Sequence changes in a nanobody designed against an AlpA family regulator

The target was an AlpA family transcriptional regulator from Frankiaceae, or possibly one domain of it.

Target sequence: MDELPLLVGSGDIARALGVTRQAVDHRLRSDPAAPAAAGVVNRTSAWNGTRIWWREDVDRWLNLEPDRWHRLLASTVRGG

Starting nanobody, numbered sequentially rather than by an antibody scheme: QWQLVESGGGLVQAGGSLRLSCTASGFISSNNAMAWYRQTAGNEREWVAFIIGDKPLRYAKSVKGRFTISRDNAKNTVYLQMNSLKPEDTAVYYCATIASDLDYGYVLAYWGQGTPVTVSS

Here is the predicted structure of the unmutated complex.
């Protein structure tokens, strides 16, 4: 509960910024200063997968304070 | 259905070594991102090591240089080699796979049940 998420997806970034996921995805493609993805997860033969990023790279990119991510903790700590 | 099964935990003397294994089965076995976490009594889980594909990406500062994460793609198994063990490494070690929610793009984790490691002085 108390640890900030290490990795984030574009939906997590959207929640942190209060914008749509579409807006985040657009900015990640168009901004030359946007961080490179840490990797791609969920890739299958039928699906291209989903990019994920290091939170600290996103923080640096967007000048976010660590407490901005606090409201995301429940969704990134537990799966299933 | 899915499973993550950790193994290799136990009791070891300080300065010793252990190798933990984590085998994935079911729909999560194709996930290429894996992590090790650990939890000491009365504390939150802490991140230890992270691997995507077969490339180790990051280690916690407290274990860097002593622990190595690796993967055997043929066995759907990720390993944590723990060398130069210290009493403060005593914890329950958890394996996790990392995925993203396809609809919303949130990072999700799938957890194993944990394997206890005790390092005696």

All structures and mutation effects described here came from computational prediction, and none was measured.

The first step changed A to Y at position 109, in the nanobody's CDR3 loop, and was predicted to be advantageous. The alanine had only grazed the target's T76, V77 and R78, while the tyrosine lay at the edge of target L6 and L7. An aromatic ring is a reasonable neighbour for leucines, but contact this light did not clearly explain the gain. The variant became the running best.

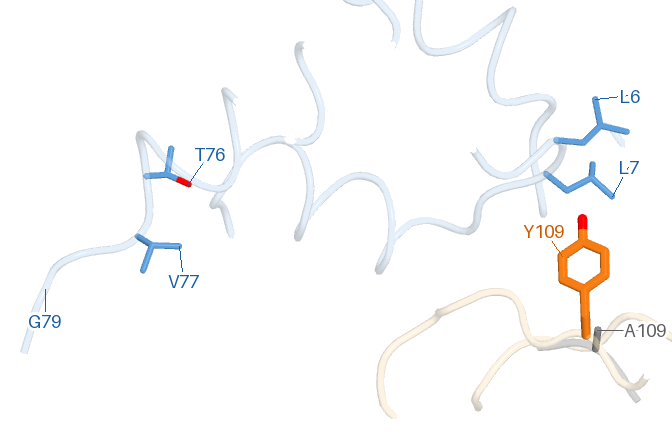
A to Y at position 109, with the old side chain in gray, the new one in orange, and target residues L6, L7, T76, V77 and G79 in blue. Here and below, any dashes link polar atoms that lie close in one sampled model; the text follows the consensus of the predictions, so the two can differ.

Next came G to E at position 105 with Y to L at position 106, a CDR3 pair predicted to be damaging. E105 kept the backbone hydrogen bond to target G11 and added a hydrogen bond to target S10 and a salt bridge to target R21, but it also brought its negative charge near the target's D25. L106 lay against target G11, D12 and R15, as the tyrosine had. Charge repulsion or the loss of the ring may have outweighed the new bonds, and neither mutation was kept.

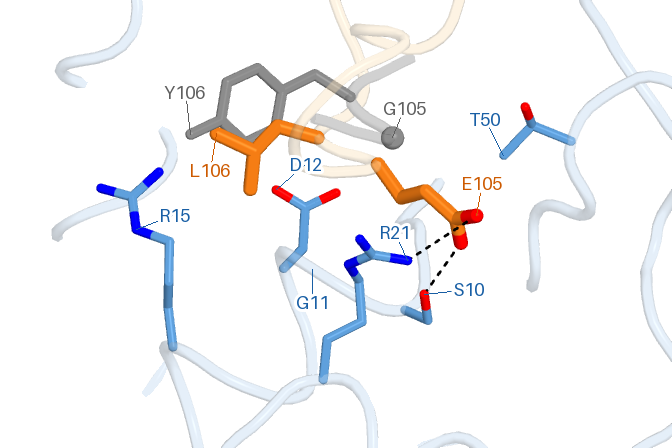
G to E at position 105 and Y to L at position 106, with target S10, G11, D12, R15, R21 and T50.

In CDR2, L to F at position 57 was predicted to be tolerated. The leucine had brushed target A38 and W54, and the phenylalanine settled more fully against that tryptophan. The closer aromatic contact brought no clear benefit, so the running best kept its leucine.

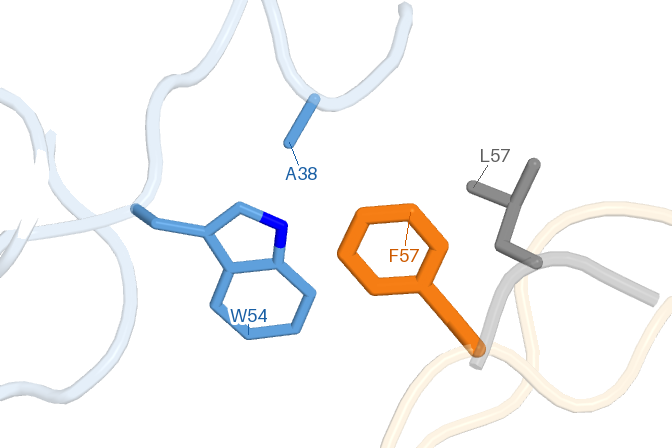
L to F at position 57, beside target A38 and W54.

Changing Y to F at position 109 made essentially no predicted difference. Without its hydroxyl, the ring traded faint contact with target L6 and L7 for equally faint contact with target A74, S75 and V77. The hydroxyl therefore seemed dispensable, although the tyrosine stayed.

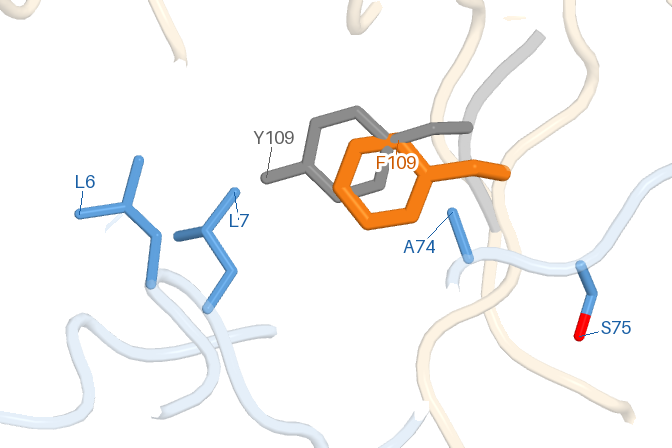
Y to F at position 109, with target L6, L7, A74 and S75.

A step combining A to W at position 99 with Y to D at position 109 was predicted to be damaging. W99 rested on target N42, where the alanine had only skimmed that residue and V41, but D109 found no lasting partner. Placing a charge where a ring had bordered the target's leucines was a plausible cost, though the bulky tryptophan could also have been responsible. Both mutations were dropped.

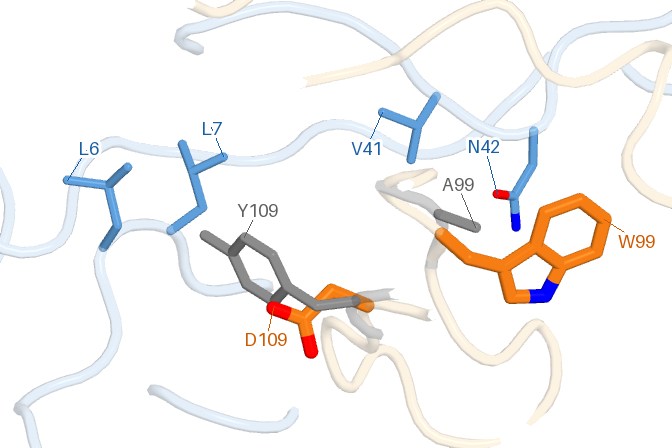
A to W at position 99 and Y to D at position 109, with target L6, L7, V41 and N42.

The prediction for I to L at position 52, in CDR2, was that it was damaging. Both side chains sat against the target's G39, so the contacts did not explain the difference. One possibility is that the exposed backbone around a glycine suited the branching of isoleucine better. The nanobody kept I52.

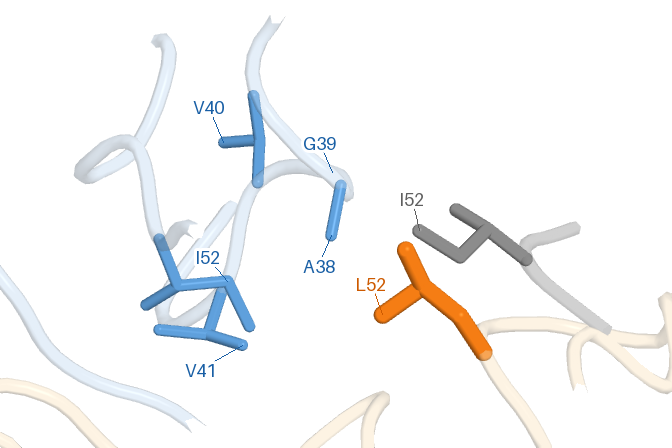
I to L at nanobody position 52, with the target's A38, G39, V40, V41 and I52.

S to V at position 100 and Y to T at position 104, made together in CDR3, were predicted to be advantageous. The serine had touched target T50 and formed a backbone hydrogen bond to target N42. Valine preserved both and also nestled against the target's V41 and I52, nonpolar strand residues well matched to its methyl groups. Position 104 stayed on the fringe of target G11 and R21. Elsewhere, the backbone of nanobody L102 gained a hydrogen bond to target R21, and nanobody E44 met target M1. The contacts pointed toward the valine, but this step alone could not divide the credit. Both mutations entered the running best.

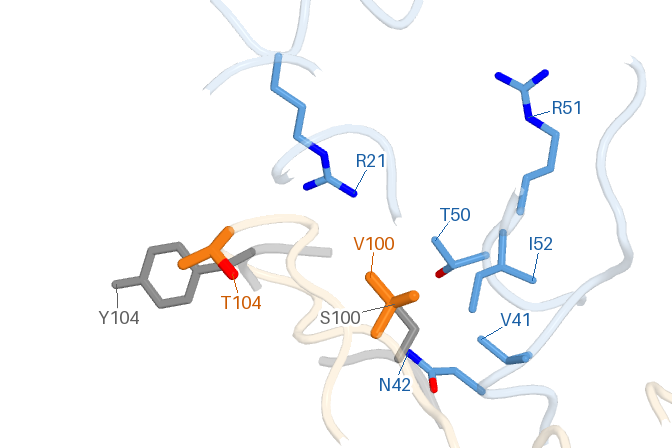
S to V at position 100 and Y to T at position 104, with target R21, V41, N42, T50, R51 and I52.

On that background, L to I at position 108 was predicted to be neutral. The leucine had had no consistent partner, whereas the isoleucine reached target R78. Meanwhile, nanobody E44 lost touch with target M1. With no net gain, the mutation was left behind.

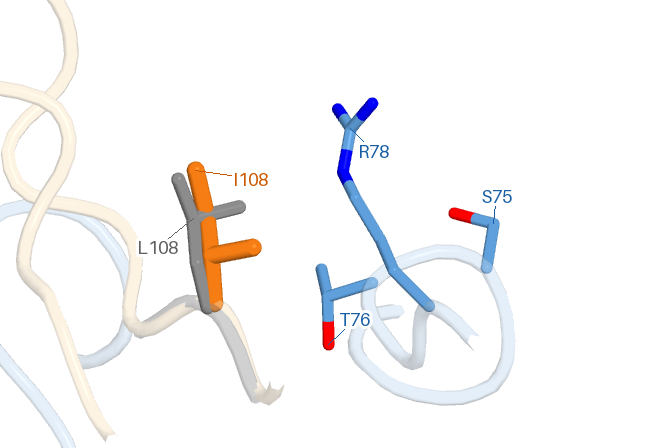
L to I at position 108, near target S75, T76 and R78.

Y to I at position 106 was also predicted to be tolerated. Isoleucine covered the same helical patch of the target, G11, D12 and R15, while giving up the tyrosine's hydrogen bond to R15. This suggested that covering the patch mattered more than that bond or an aromatic ring. The running best retained Y106.

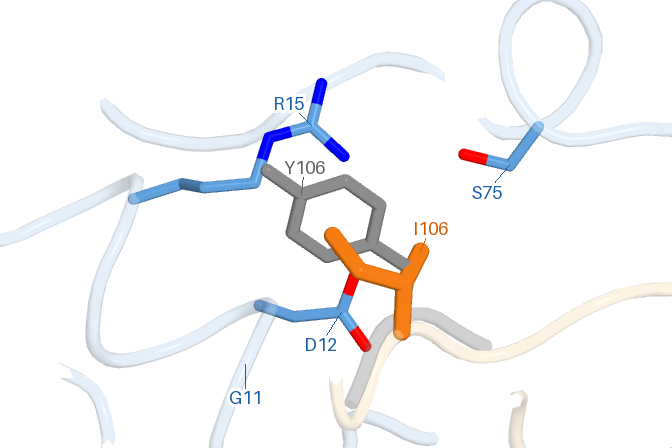
Y to I at position 106, with target G11, D12, R15 and S75.

Back in CDR2, F to R at position 50 was predicted to be damaging. The phenylalanine had pressed into a hydrophobic cluster formed by target L6, L7 and W54, of which arginine held only W54. The salt bridge from nanobody R58 to target E56 disappeared as well. A charged side chain probably fitted this greasy surface poorly and may have unsettled R58, so F50 stayed.

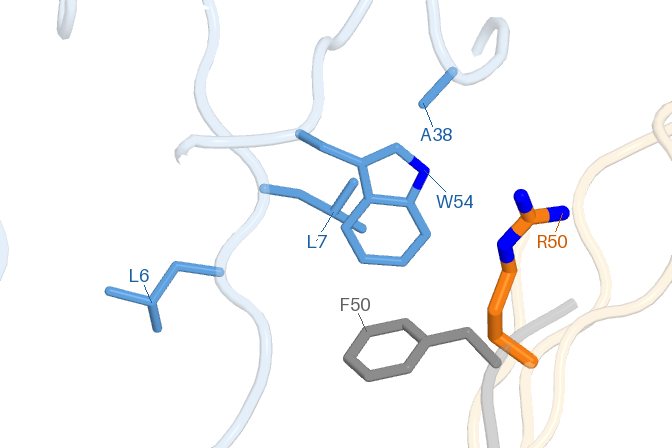
F to R at position 50, with target L6, L7, A38 and W54.

Mutating G to E at position 53 left the prediction about where it was. The glycine had made no regular contact, and the glutamate formed a salt bridge with target R43. Such pairs often return little at a protein surface, because both charges must give up some contact with water. The mutation was not carried forward.

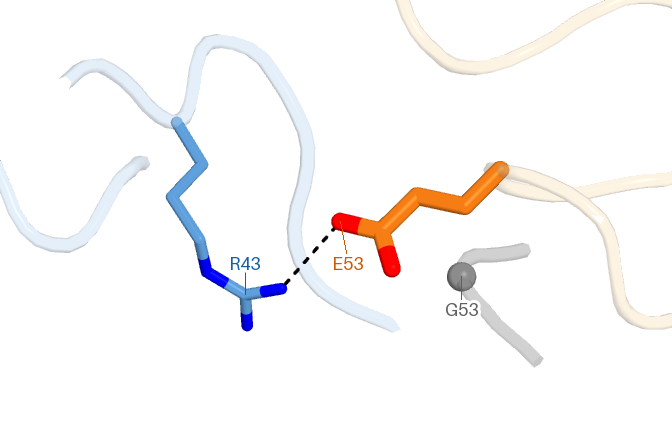
G to E at position 53, with target R43.

Pairing Y to E at position 106 with Y to A at position 109 was predicted to be damaging. E106 made a salt bridge to target R15 but sat close to the like charge of target D12. A109, a return to the starting residue, only grazed target T76, where the tyrosine had lightly touched target P5, L6, L7 and V77. Because this undid an earlier gain, the loss could not be assigned to the glutamate alone. Both tyrosines remained in the running best.

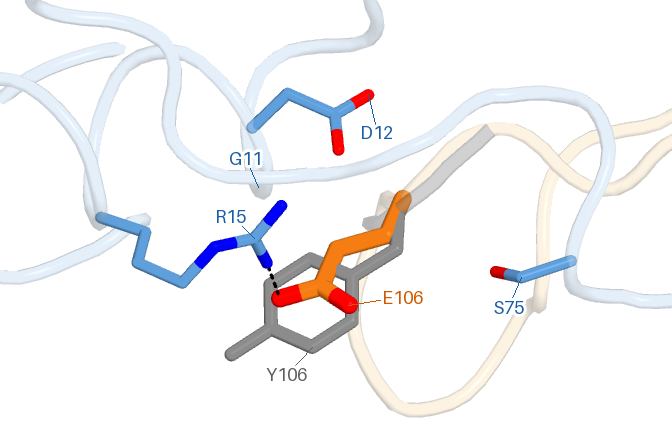
Y to E at position 106, with target G11, D12, R15 and S75.

Y to G at position 106, made on its own, was predicted to be damaging too, and was discarded. Glycine hardly reached target G11, D12 and R15, which the tyrosine had covered, and the side-chain hydrogen bond to R15 was gone. Set beside the tolerated isoleucine, this implied that the position needed some bulk against the helix, although the added flexibility of glycine may also have contributed.

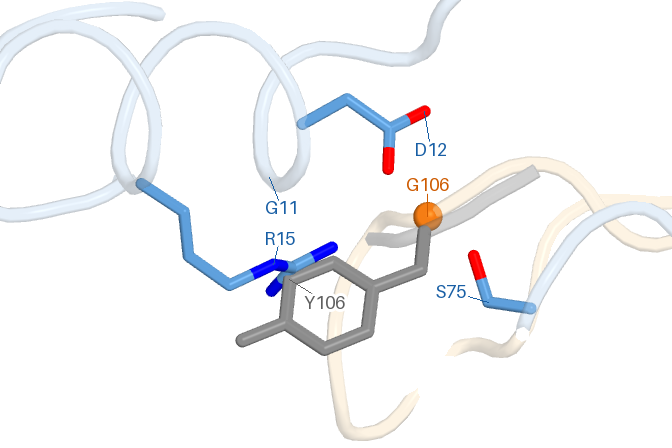
Y to G at position 106, with target G11, D12, R15 and S75.

Elsewhere in CDR3, L to S at position 102 was predicted to be tolerated. Serine kept the backbone hydrogen bond to target R21 but lost the leucine's contact with the target's W47, and nanobody I98 came away from target L7. The leucine side chain thus appeared to contribute little, though it stayed in the running best.

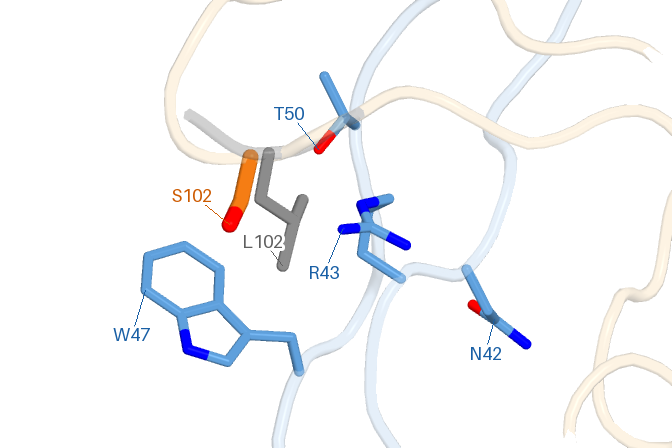
L to S at position 102, with the target's N42, R43, W47 and T50.

V to N at position 100 was predicted to be damaging. Asparagine held on to target T50 and the backbone hydrogen bond to target N42, but lost the target's V41 and I52, leaving the same contacts as the original serine. That supported a role for the valine's nonpolar packing, and V100 was retained.

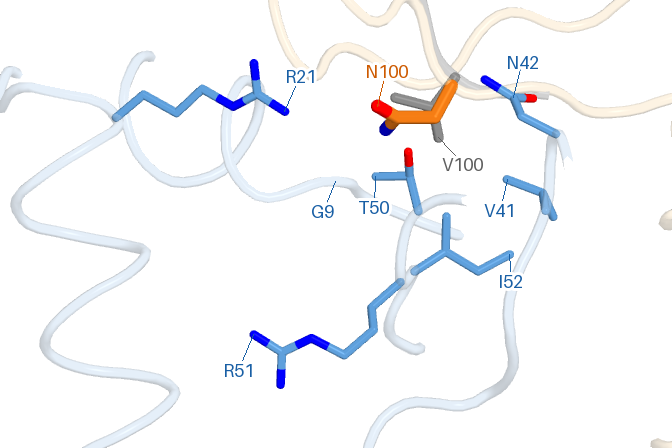
V to N at position 100, with target residues including V41, N42, T50 and I52.

In CDR1, N to Y at position 31 had no appreciable predicted effect. The asparagine had leaned on target R43, while the tyrosine only skimmed target N42, and nanobody E44 picked up a contact with target D2. The larger side chain offered no evident advantage and was not adopted.

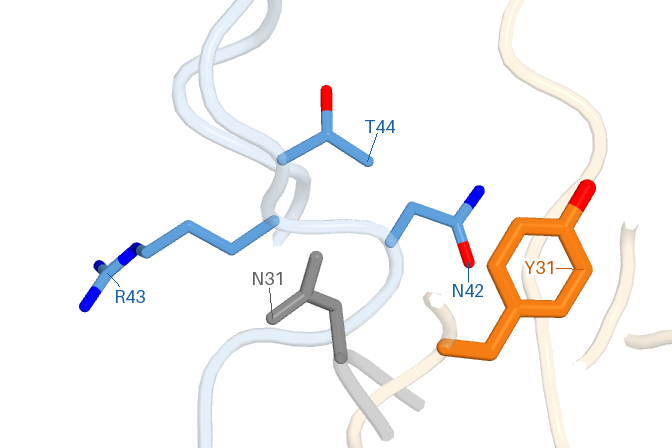
N to Y at position 31, with target N42, R43 and T44.

V to Y at position 100 was predicted to be severely damaging. The ring touched target G9, V41 and T50, and the residue formed a hydrogen bond to target R21. However, it lost both the contact with the target's I52 and the backbone hydrogen bond to target N42. Tyrosine was probably too large to sit where valine had, and the running best was unchanged.

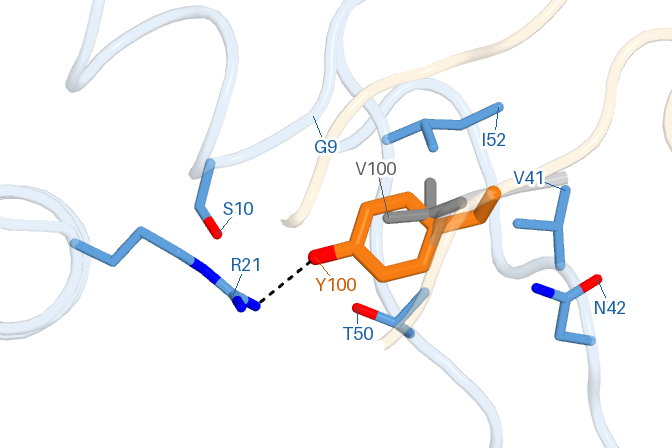
V to Y at position 100, with target G9, S10, R21, V41, N42, T50 and I52.

With V to H at position 100, the predicted damage was again large. Histidine kept target V41 and T50 and even the backbone bond to target N42, so a broken backbone bond could not be the common explanation. What asparagine, tyrosine and histidine all lacked was contact with the target's I52, suggesting a site suited to a compact, nonpolar side chain. Valine stayed.

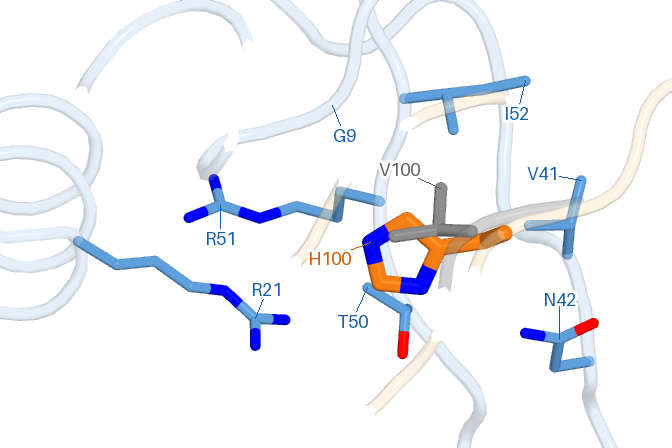
V to H at position 100, with target residues including V41, N42, T50 and I52.

S to V at position 29, in CDR1, was predicted to be advantageous and joined the running best. Neither residue made sustained contact with the target, but the neighbours changed. Nanobody S30 gained a backbone hydrogen bond to target R43, and the backbone of nanobody N31 paired with that of target N42 and R43. The valine may have acted indirectly, favouring a loop shape that presented its backbone to the target.

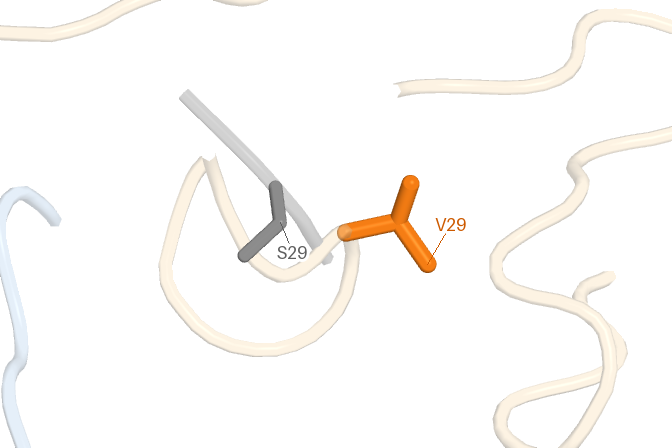
S to V at position 29, with the old nanobody laid onto the new pose and no target residue close enough to be drawn.

That variant was the best overall, carrying S to V at position 29, S to V at position 100, Y to T at position 104 and Y to A's reverse, A to Y, at position 109. It was predicted to be far better than the starting nanobody, and its interface was modelled with confidence.

Final nanobody: QWQLVESGGGLVQAGGSLRLSCTASGFIVSNNAMAWYRQTAGNEREWVAFIIGDKPLRYAKSVKGRFTISRDNAKNTVYLQMNSLKPEDTAVYYCATIAVDLDTGYVLYYWGQGTPVTVSS

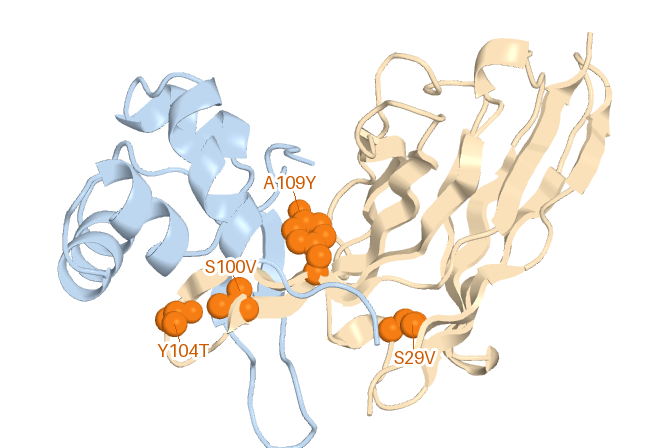
The whole final complex, with the target in pale blue, the nanobody in pale orange and the side chains that differ from the start as orange spheres.

Taken together, the predictions favoured a binder that fitted nonpolar side chains closely to this target. The clearest preference was at nanobody position 100, where a small, branched valine met the target's V41, T50 and I52 while its backbone bonded to target N42. They also favoured phenylalanine over arginine at position 50, against target L6, L7 and W54, and isoleucine over leucine at position 52, against target G39. Position 106 did best with enough bulk to cover target G11, D12 and R15, from either tyrosine or isoleucine, and position 109 with an aromatic ring. Valine was preferred at position 29, apparently for its effect on the CDR1 backbone. In the final model, nanobody R58 paired with target E56 and nanobody V107 lay against target V8 and I52, though neither position was varied.

The predictions argued against polar or bulky residues at position 100, a positive charge at position 50 and glycine at position 106. Acidic residues at positions 105, 106 and 109 appeared only in damaging pairs of mutations, so they called for caution without being individually to blame. New salt bridges to the target's arginines never came with a predicted gain, and the favoured designs instead combined snug hydrophobic packing with backbone hydrogen bonds.